The starting design is a 67-residue minibinder that lays two helices against a LysR family transcriptional regulator from Pectobacterium brasiliense.

Target sequence: MDRFVAMQVFVDVVELGSLTAAANKLDISRAMATRYIASLEKAFGVRLLHRSSRSLGLTSAGSEILSYCRQILALNDDIGAVLESKSQEPNGLIRVASSISFGQSYLADALMR

Starting binder: PEDAEAMTDEELDQADRDFIRRFFEMIRSGNYSRETLGDFLLEYIIFKFRAAPVRRERRREREEEEN

Folding the sequences together gives this model.
Amino acid sequence: MDRFVAMQVFVDVVELGSLTAAANKLDISRAMATRYIASLEKAFGVRLLHRSSRSLGLTSAGSEILSYCRQILALNDDIGAVLESKSQEPNGLIRVASSISFGQSYLADALMR
Amino acid sequence: PEDAEAMTDEELDQADRDFIRRFFEMIRSGNYSRETLGDFLLEYIIFKFRAAPVRRERRREREEEEN
């Protein structure tokens, strides 16, 4: 299961307000988009979206997890560069590590060493 | 960790530092792929999501004891 695609599906469903619109944007079936959302719900052990709503509703847990998903997806270009590079570009690694820490002081301590 | 409530704040801090250390080791080694990076990052945000309410509740309890 591609975890980045799953996160992207979830973010797009929320931003577009439509599972079908998100699936169309990503050029996947609605059934696949549903499976990607379900895979995240299983991994976190919580529901992200209200299943019985007339419109898509974000659960309280879904709102918190959405923030994490957005932060990970903002790293997507940096991760792509790291995957394609020959490991000689430390700036991408620092940006990814800093974003993962979400403002933790551990990264500052490690860099000062 | 599957049981953040069983961990002290120091154990949660150490787990967070261990995630960052593992990330640097994975990237430095060059032994990673889109799949392993995705799995790692998901594991980390699951940890953060589960730890956050535990830390908030413990902070609230400490503040109540100061009254």

The binder's second helix supplies most of the interface, setting Leu41, Leu42, Ile45 and Phe49 along a hydrophobic surface that includes target Phe4, Phe44, Tyr68 and Ile72. Around them, binder Arg34, Asp39 and Arg56 form salt bridges to target Asp2, Arg3 and Glu64, respectively. However plausible, all structures and binding effects here are computed, not measured.

Each trial swaps residues in the working design, the best binder so far. Residues belong to the binder unless labelled as the target's.

Trial 1 makes Ile27Thr, Leu41Lys and Lys48Asp, and predicted affinity falls sharply. Leu41 had nestled against target Phe4, Ile72 and Ile100, where lysine would probably bury a charge. No reliable pose emerges, so this remains an inference.

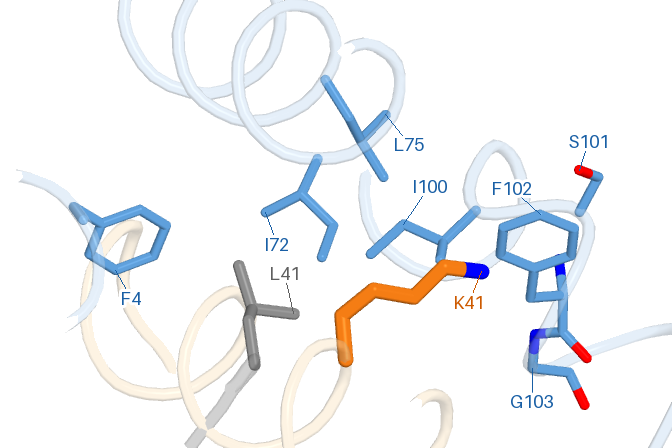
Leu41Lys near target Phe4, Ile72 and Ile100, with the old side chain gray, the new orange and target residues blue. Throughout, dashed lines are the polar contacts of just the one model drawn; the text goes by what most predictions agree on, which may be fewer bonds.

In trial 2, the effect of Arg21Phe, Leu41Met and Ile45Phe is much weaker modelled engagement. Met41 loses target Phe4, Phe45 trades target Phe102 for Ile100, and the Arg56 salt bridge disappears. Position 21 stays out of contact. The core remains hydrophobic, which suggests that shape matters too.

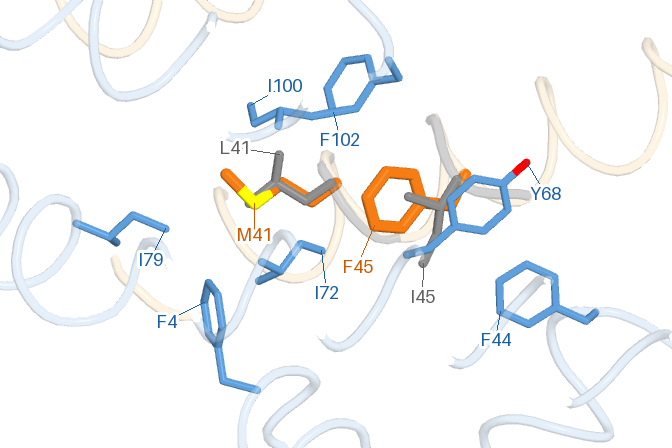
Ile45Phe and Leu41Met near target Phe4, Phe44 and Ile72.

Trial 3 tries Phe23Trp, Lys48Ser and Phe49Leu; predicted binding drops steeply. The binder cannot be placed with confidence. Phe49 had spanned target Phe44, Val46, Ala61, Glu64 and Ile65, a pocket that leucine may underfill, though either other swap could contribute.

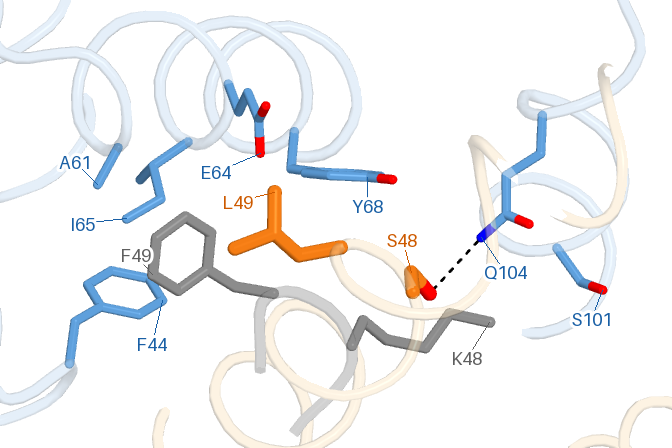
Phe49Leu and Lys48Ser near target Phe44, Ile65 and Tyr68.

The trial 4 mutant carries Phe24Tyr, Asp39Lys and Phe49Arg, and its computed binding is greatly diminished. The pose shifts. Lys39 pairs with target Asp2 instead of Arg3, while Arg49 pairs with target Glu64 but leaves target Val46 and Ala61. The new salt bridges apparently cannot repay what is lost.

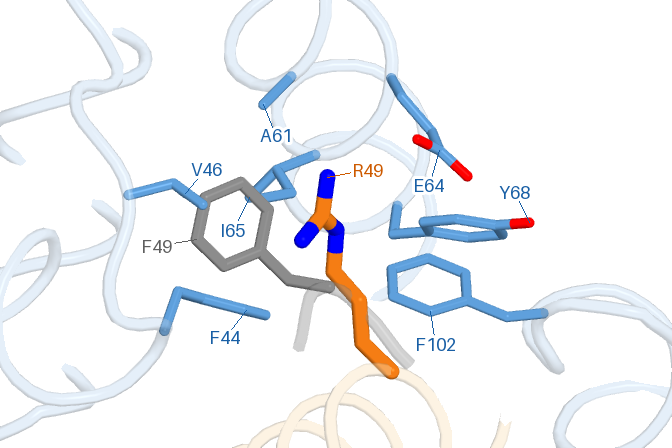
Phe49Arg near target Phe44, Glu64 and Ile65.

Against the working design, trial 5's Asp39Gln, Ile46Val and Arg50Phe likely lose on predicted binding. Gln39 reduces the salt bridge with target Arg3 to a hydrogen bond, Val46 loses target Ala43, and Phe50 only grazes target Phe44. The missing charge pair is one plausible cost.

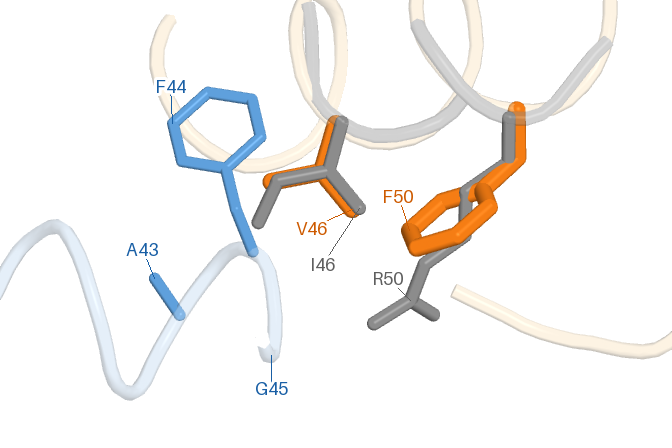
Ile46Val and Arg50Phe near target Ala43 and Phe44.

With Ile20Leu, Leu37Ile and Phe49Leu in trial 6, expected affinity decreases greatly, leaving no dependable pose. These swaps look conservative, but the first two alter branching beside target Ile100 and Leu83, and the third again takes the ring out of the pocket.

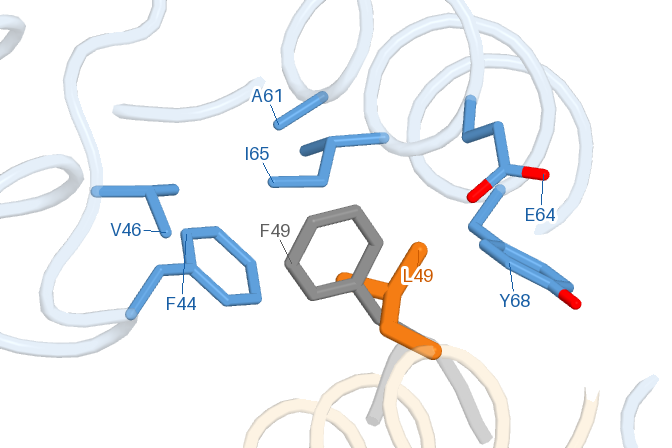
Phe49Leu near target Phe44, Val46 and Ile65.

In trial 7, Arg34Met, Leu37Met and Arg50Leu leave modelled engagement far below the working design's. Met34 keeps target Phe4 but cannot form the salt bridge to target Asp2. Met37 loses target Leu83, and Tyr32 lets go of target Val82, so this end of the interface seems to loosen.

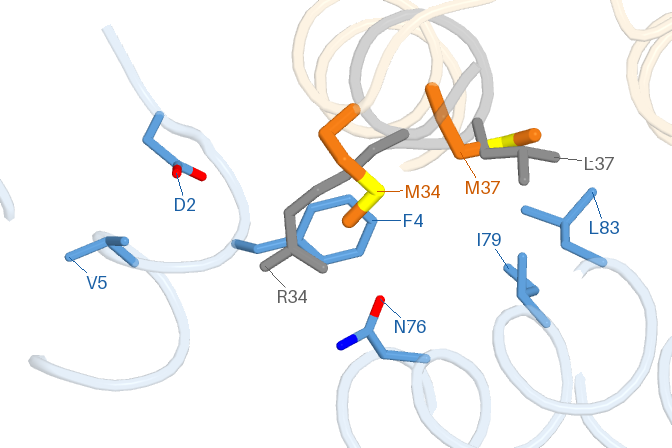
Arg34Met and Leu37Met near target Asp2, Phe4 and Leu83.

Trial 8 tests Tyr32Glu, Gly38Glu and Phe49Tyr; computed binding plunges. Tyr32 had rested on target Val82 and Leu83, and Gly38 lay close to target Arg3 and Phe4. Glutamate may be too polar for the first site and too large for the second, but the pose is too uncertain to tell.

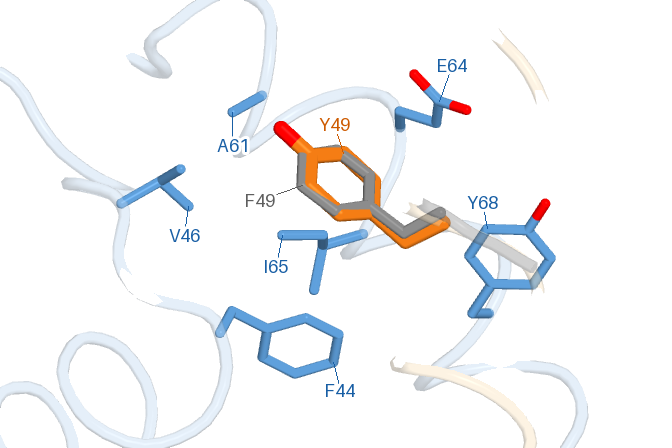
Phe49Tyr near target Phe44, Ala61 and Glu64.

The trial 9 mutant, with Phe19Tyr, Phe24Ala and Pro53Asn, shows enhanced predicted binding. Position 24 moves from target Ala97 to Leu111, Asn53 brushes target Glu64, and Tyr19 makes no lasting contact. These contacts explain little. Proline lacks the backbone NH that helices use for hydrogen bonding, so replacing it may steady the second helix. All three swaps enter the working design.

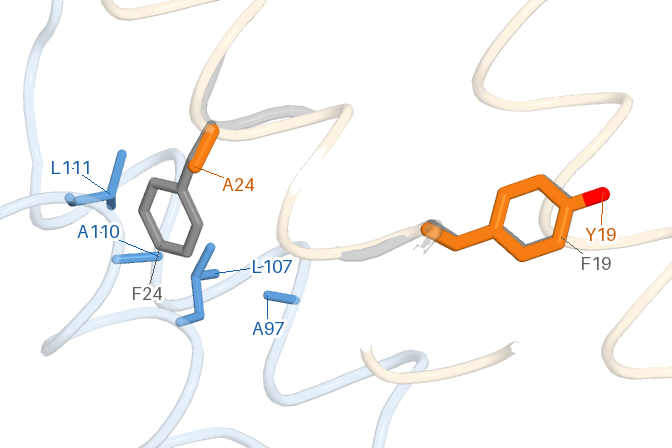
Phe24Ala and Phe19Tyr with target Ala97, Leu107 and Leu111.

Against this new working design, trial 10's Arg21Val, Gly38Asp and Phe49Tyr are predicted to lose heavily. No convincing pose is found. As in trial 8, an acid at 38 accompanies tyrosine at 49, so crowding near target Phe4 cannot be separated from a poorly accommodated hydroxyl in the pocket.

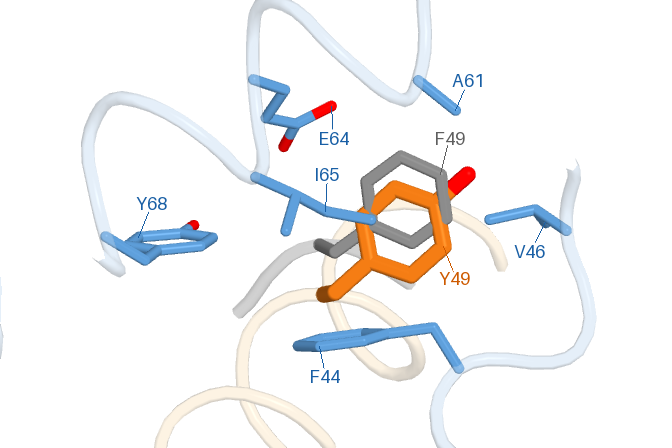
Phe49Tyr near target Phe44, Ile65 and Tyr68.

Trial 11 makes Arg17Leu, Ala52Leu and Arg56Leu, and expected affinity is much lower. Arg17 had touched target Tyr106, while Ala52 and Arg56 sat by target Glu64. The leucines would replace that acid's charged partner with greasy neighbours, a possible reason why the binder finds no settled position.

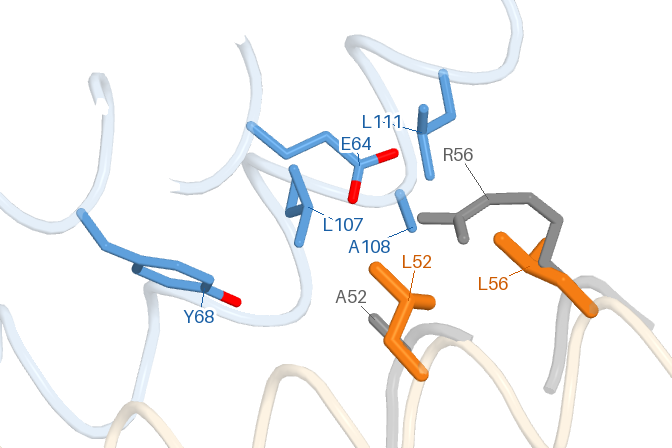
Ala52Leu and Arg56Leu near target Glu64 and Tyr68.

In trial 12, Arg34Asn, Ile46Val and Phe49Trp improve modelled engagement. Trp49 keeps phenylalanine's pocket contacts, reaches target Tyr68 and hydrogen-bonds to target Glu64, as suits a larger ring bearing an NH. Asn34 holds target Asp2 by a hydrogen bond in place of the salt bridge, and Val46 still meets target Ala43 and Phe44. All three are carried forward, with the credit shared.

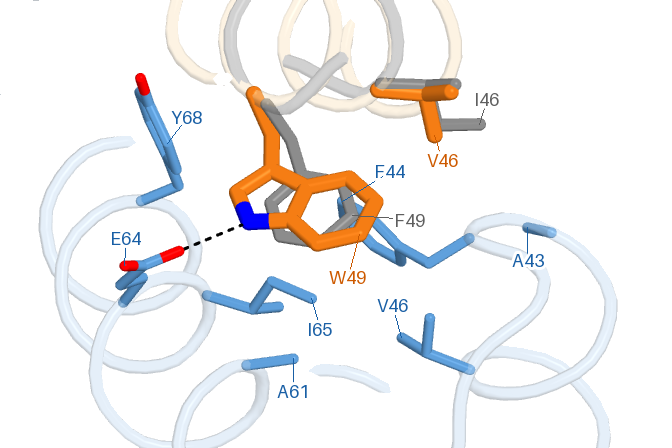
Phe49Trp and Ile46Val near target Ala43, Phe44, Glu64 and Tyr68.

Trial 13 tries Ile20Ala, Trp49Phe and Asn67Gln; predicted binding holds about steady. Ile20 has by now left the interface, and Asn67 lies outside it. Phe49 gives up the hydrogen bond and target Tyr68, which cautions against crediting tryptophan alone for the previous gain. The working design keeps Trp49 and is otherwise unchanged too.

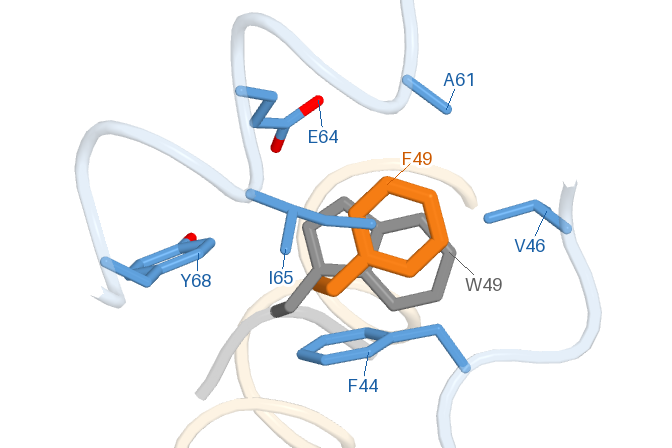
Trp49Phe near target Phe44, Glu64 and Tyr68.

The trial 14 mutant carries Asp3Asn, Asn34His and Glu35Asp, and computed binding is roughly preserved. Like asparagine, His34 hydrogen-bonds to target Asp2 and touches target Phe4. Asp35 brings a like charge near target Asp2 without evident net cost, and position 3 stays clear. None is kept.

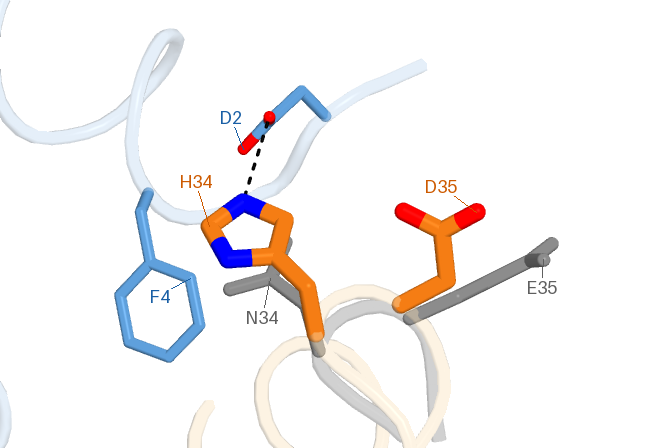
Asn34His and Glu35Asp near target Asp2 and Phe4.

Against the working design, trial 15's Leu41Val, Leu42Glu and Arg56Ala are expected to lose by a wide margin. Leu42 had lain among target Arg3, Met7, Leu40, Ala43 and Phe44, mostly nonpolar company for a glutamate. Shortening Leu41 and removing the Arg56 salt bridge may add to the damage, though no trustworthy pose shows how.

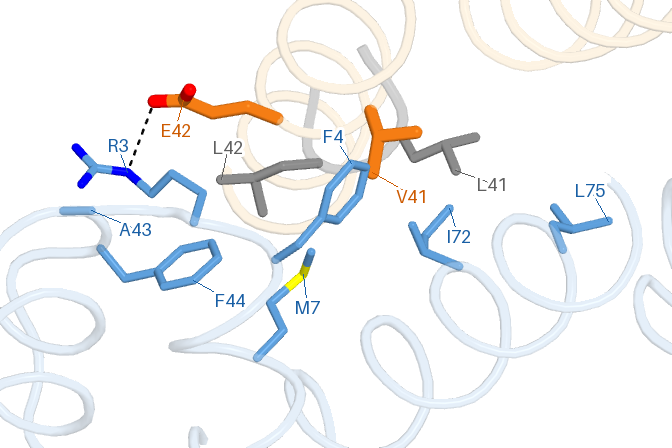
Leu42Glu and Leu41Val near target Phe4, Met7 and Phe44.

With Asp39Trp, Leu42Ile and Ile45Val in trial 16, predicted affinity decreases sharply and the binder's placement becomes uncertain. Target Arg3 is denied its acidic partner, and the reshaped side chains at 42 and 45 may fit less snugly around target Phe44.

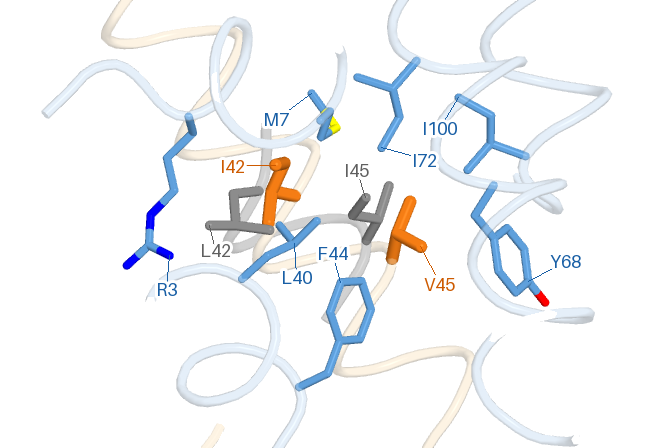
Leu42Ile and Ile45Val near target Met7, Phe44 and Ile72.

In trial 17, the effect of Tyr32Phe, Ile45Phe and Arg56Gln is reduced modelled engagement. Phe32 settles onto target Ile79 and Leu83, but Phe45 leaves target Phe44 for Gln71 and Leu75, and Gln56 loses target Glu64. Phe23 and Leu41 both lose target Leu75, perhaps displaced by the ring at 45.

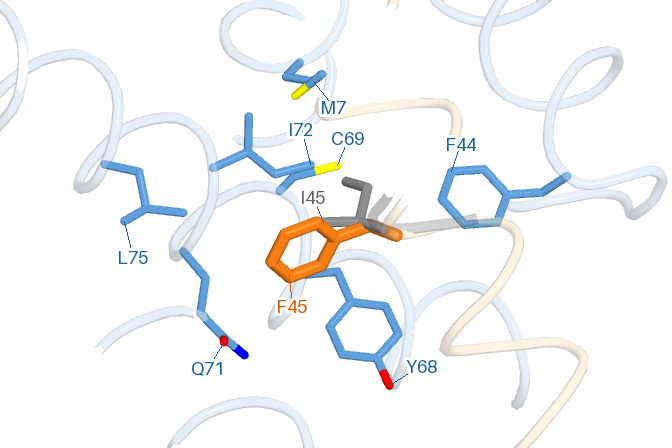
Ile45Phe near target Phe44, Gln71, Ile72 and Leu75.

Trial 18 tests Ile20Ala, Arg55Leu and Arg59Ala; computed binding stays about level. None of the old side chains had a stable target contact. Ala20 now skims target Ser101, while Ala59 and, faintly, Leu55 meet target Leu111. These peripheral contacts seem to add little, and the swaps are not kept.

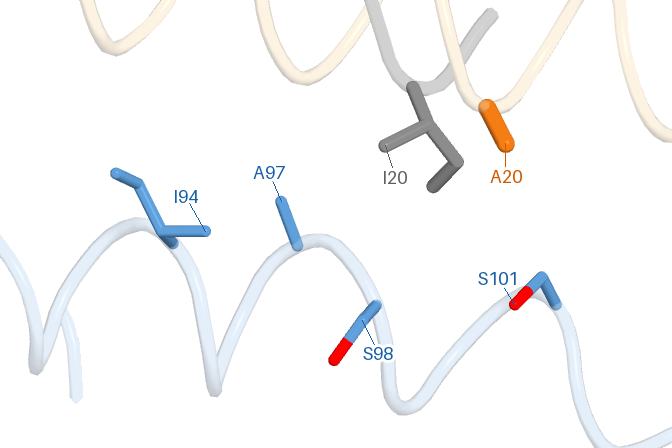
Ile20Ala near target Ala97 and Ser101.

The trial 19 mutant, with Leu41Phe, Lys48Arg and Asn53Asp, has diminished predicted binding. Phe41 adds target Ile79 to leucine's contacts and Arg48 retains target Tyr68, but Phe23 loses target Leu75. The ring may crowd its neighbours, or Asp53 may be repelled by target Glu64; the contacts do not decide.

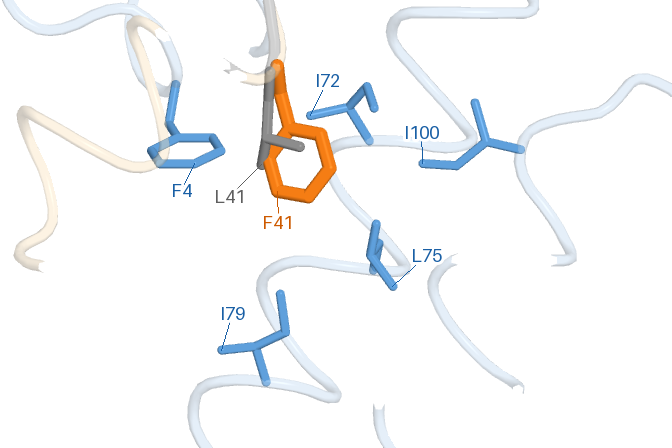
Leu41Phe near target Phe4, Ile72, Leu75 and Ile79.

The best design overall is the one from trial 12, which has a confidently predicted interface and carries Phe19Tyr, Phe24Ala, Arg34Asn, Ile46Val, Phe49Trp and Pro53Asn.

Final binder: PEDAEAMTDEELDQADRDYIRRFAEMIRSGNYSNETLGDFLLEYIVFKWRAANVRRERRREREEEEN

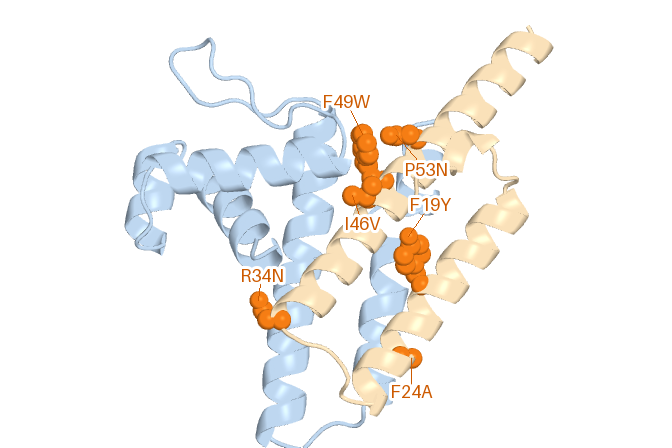
The final complex, with the target pale blue, the binder pale orange and side chains that differ from the start as orange spheres.

Because the swaps come in groups, the lessons for single positions are inferences. The predictions favor a closely fitted hydrophobic face on the second helix: Leu41 against target Phe4, Ile72 and Leu75, Leu42 against target Met7 and Phe44, Ile45 against target Phe44, Tyr68 and Ile72, and valine or isoleucine at 46. They favor tryptophan or phenylalanine at 49, in the pocket between target Phe44 and Ile65. From the first helix, Phe23 and Ile27 cover target Ile79.

At the edges, the favored designs keep Asp39 opposite target Arg3, Arg56 opposite target Glu64, Lys48 along target Tyr68, and a hydrogen-bond donor such as asparagine or histidine at 34 for target Asp2. They also keep glycine at 38 and dispense with proline at 53. The predictions argue against charges at 41, 42 or 49, leucine or tyrosine at 49, phenylalanine at 41 or 45, acids at 38, and giving up the salt bridges at 39 and 56.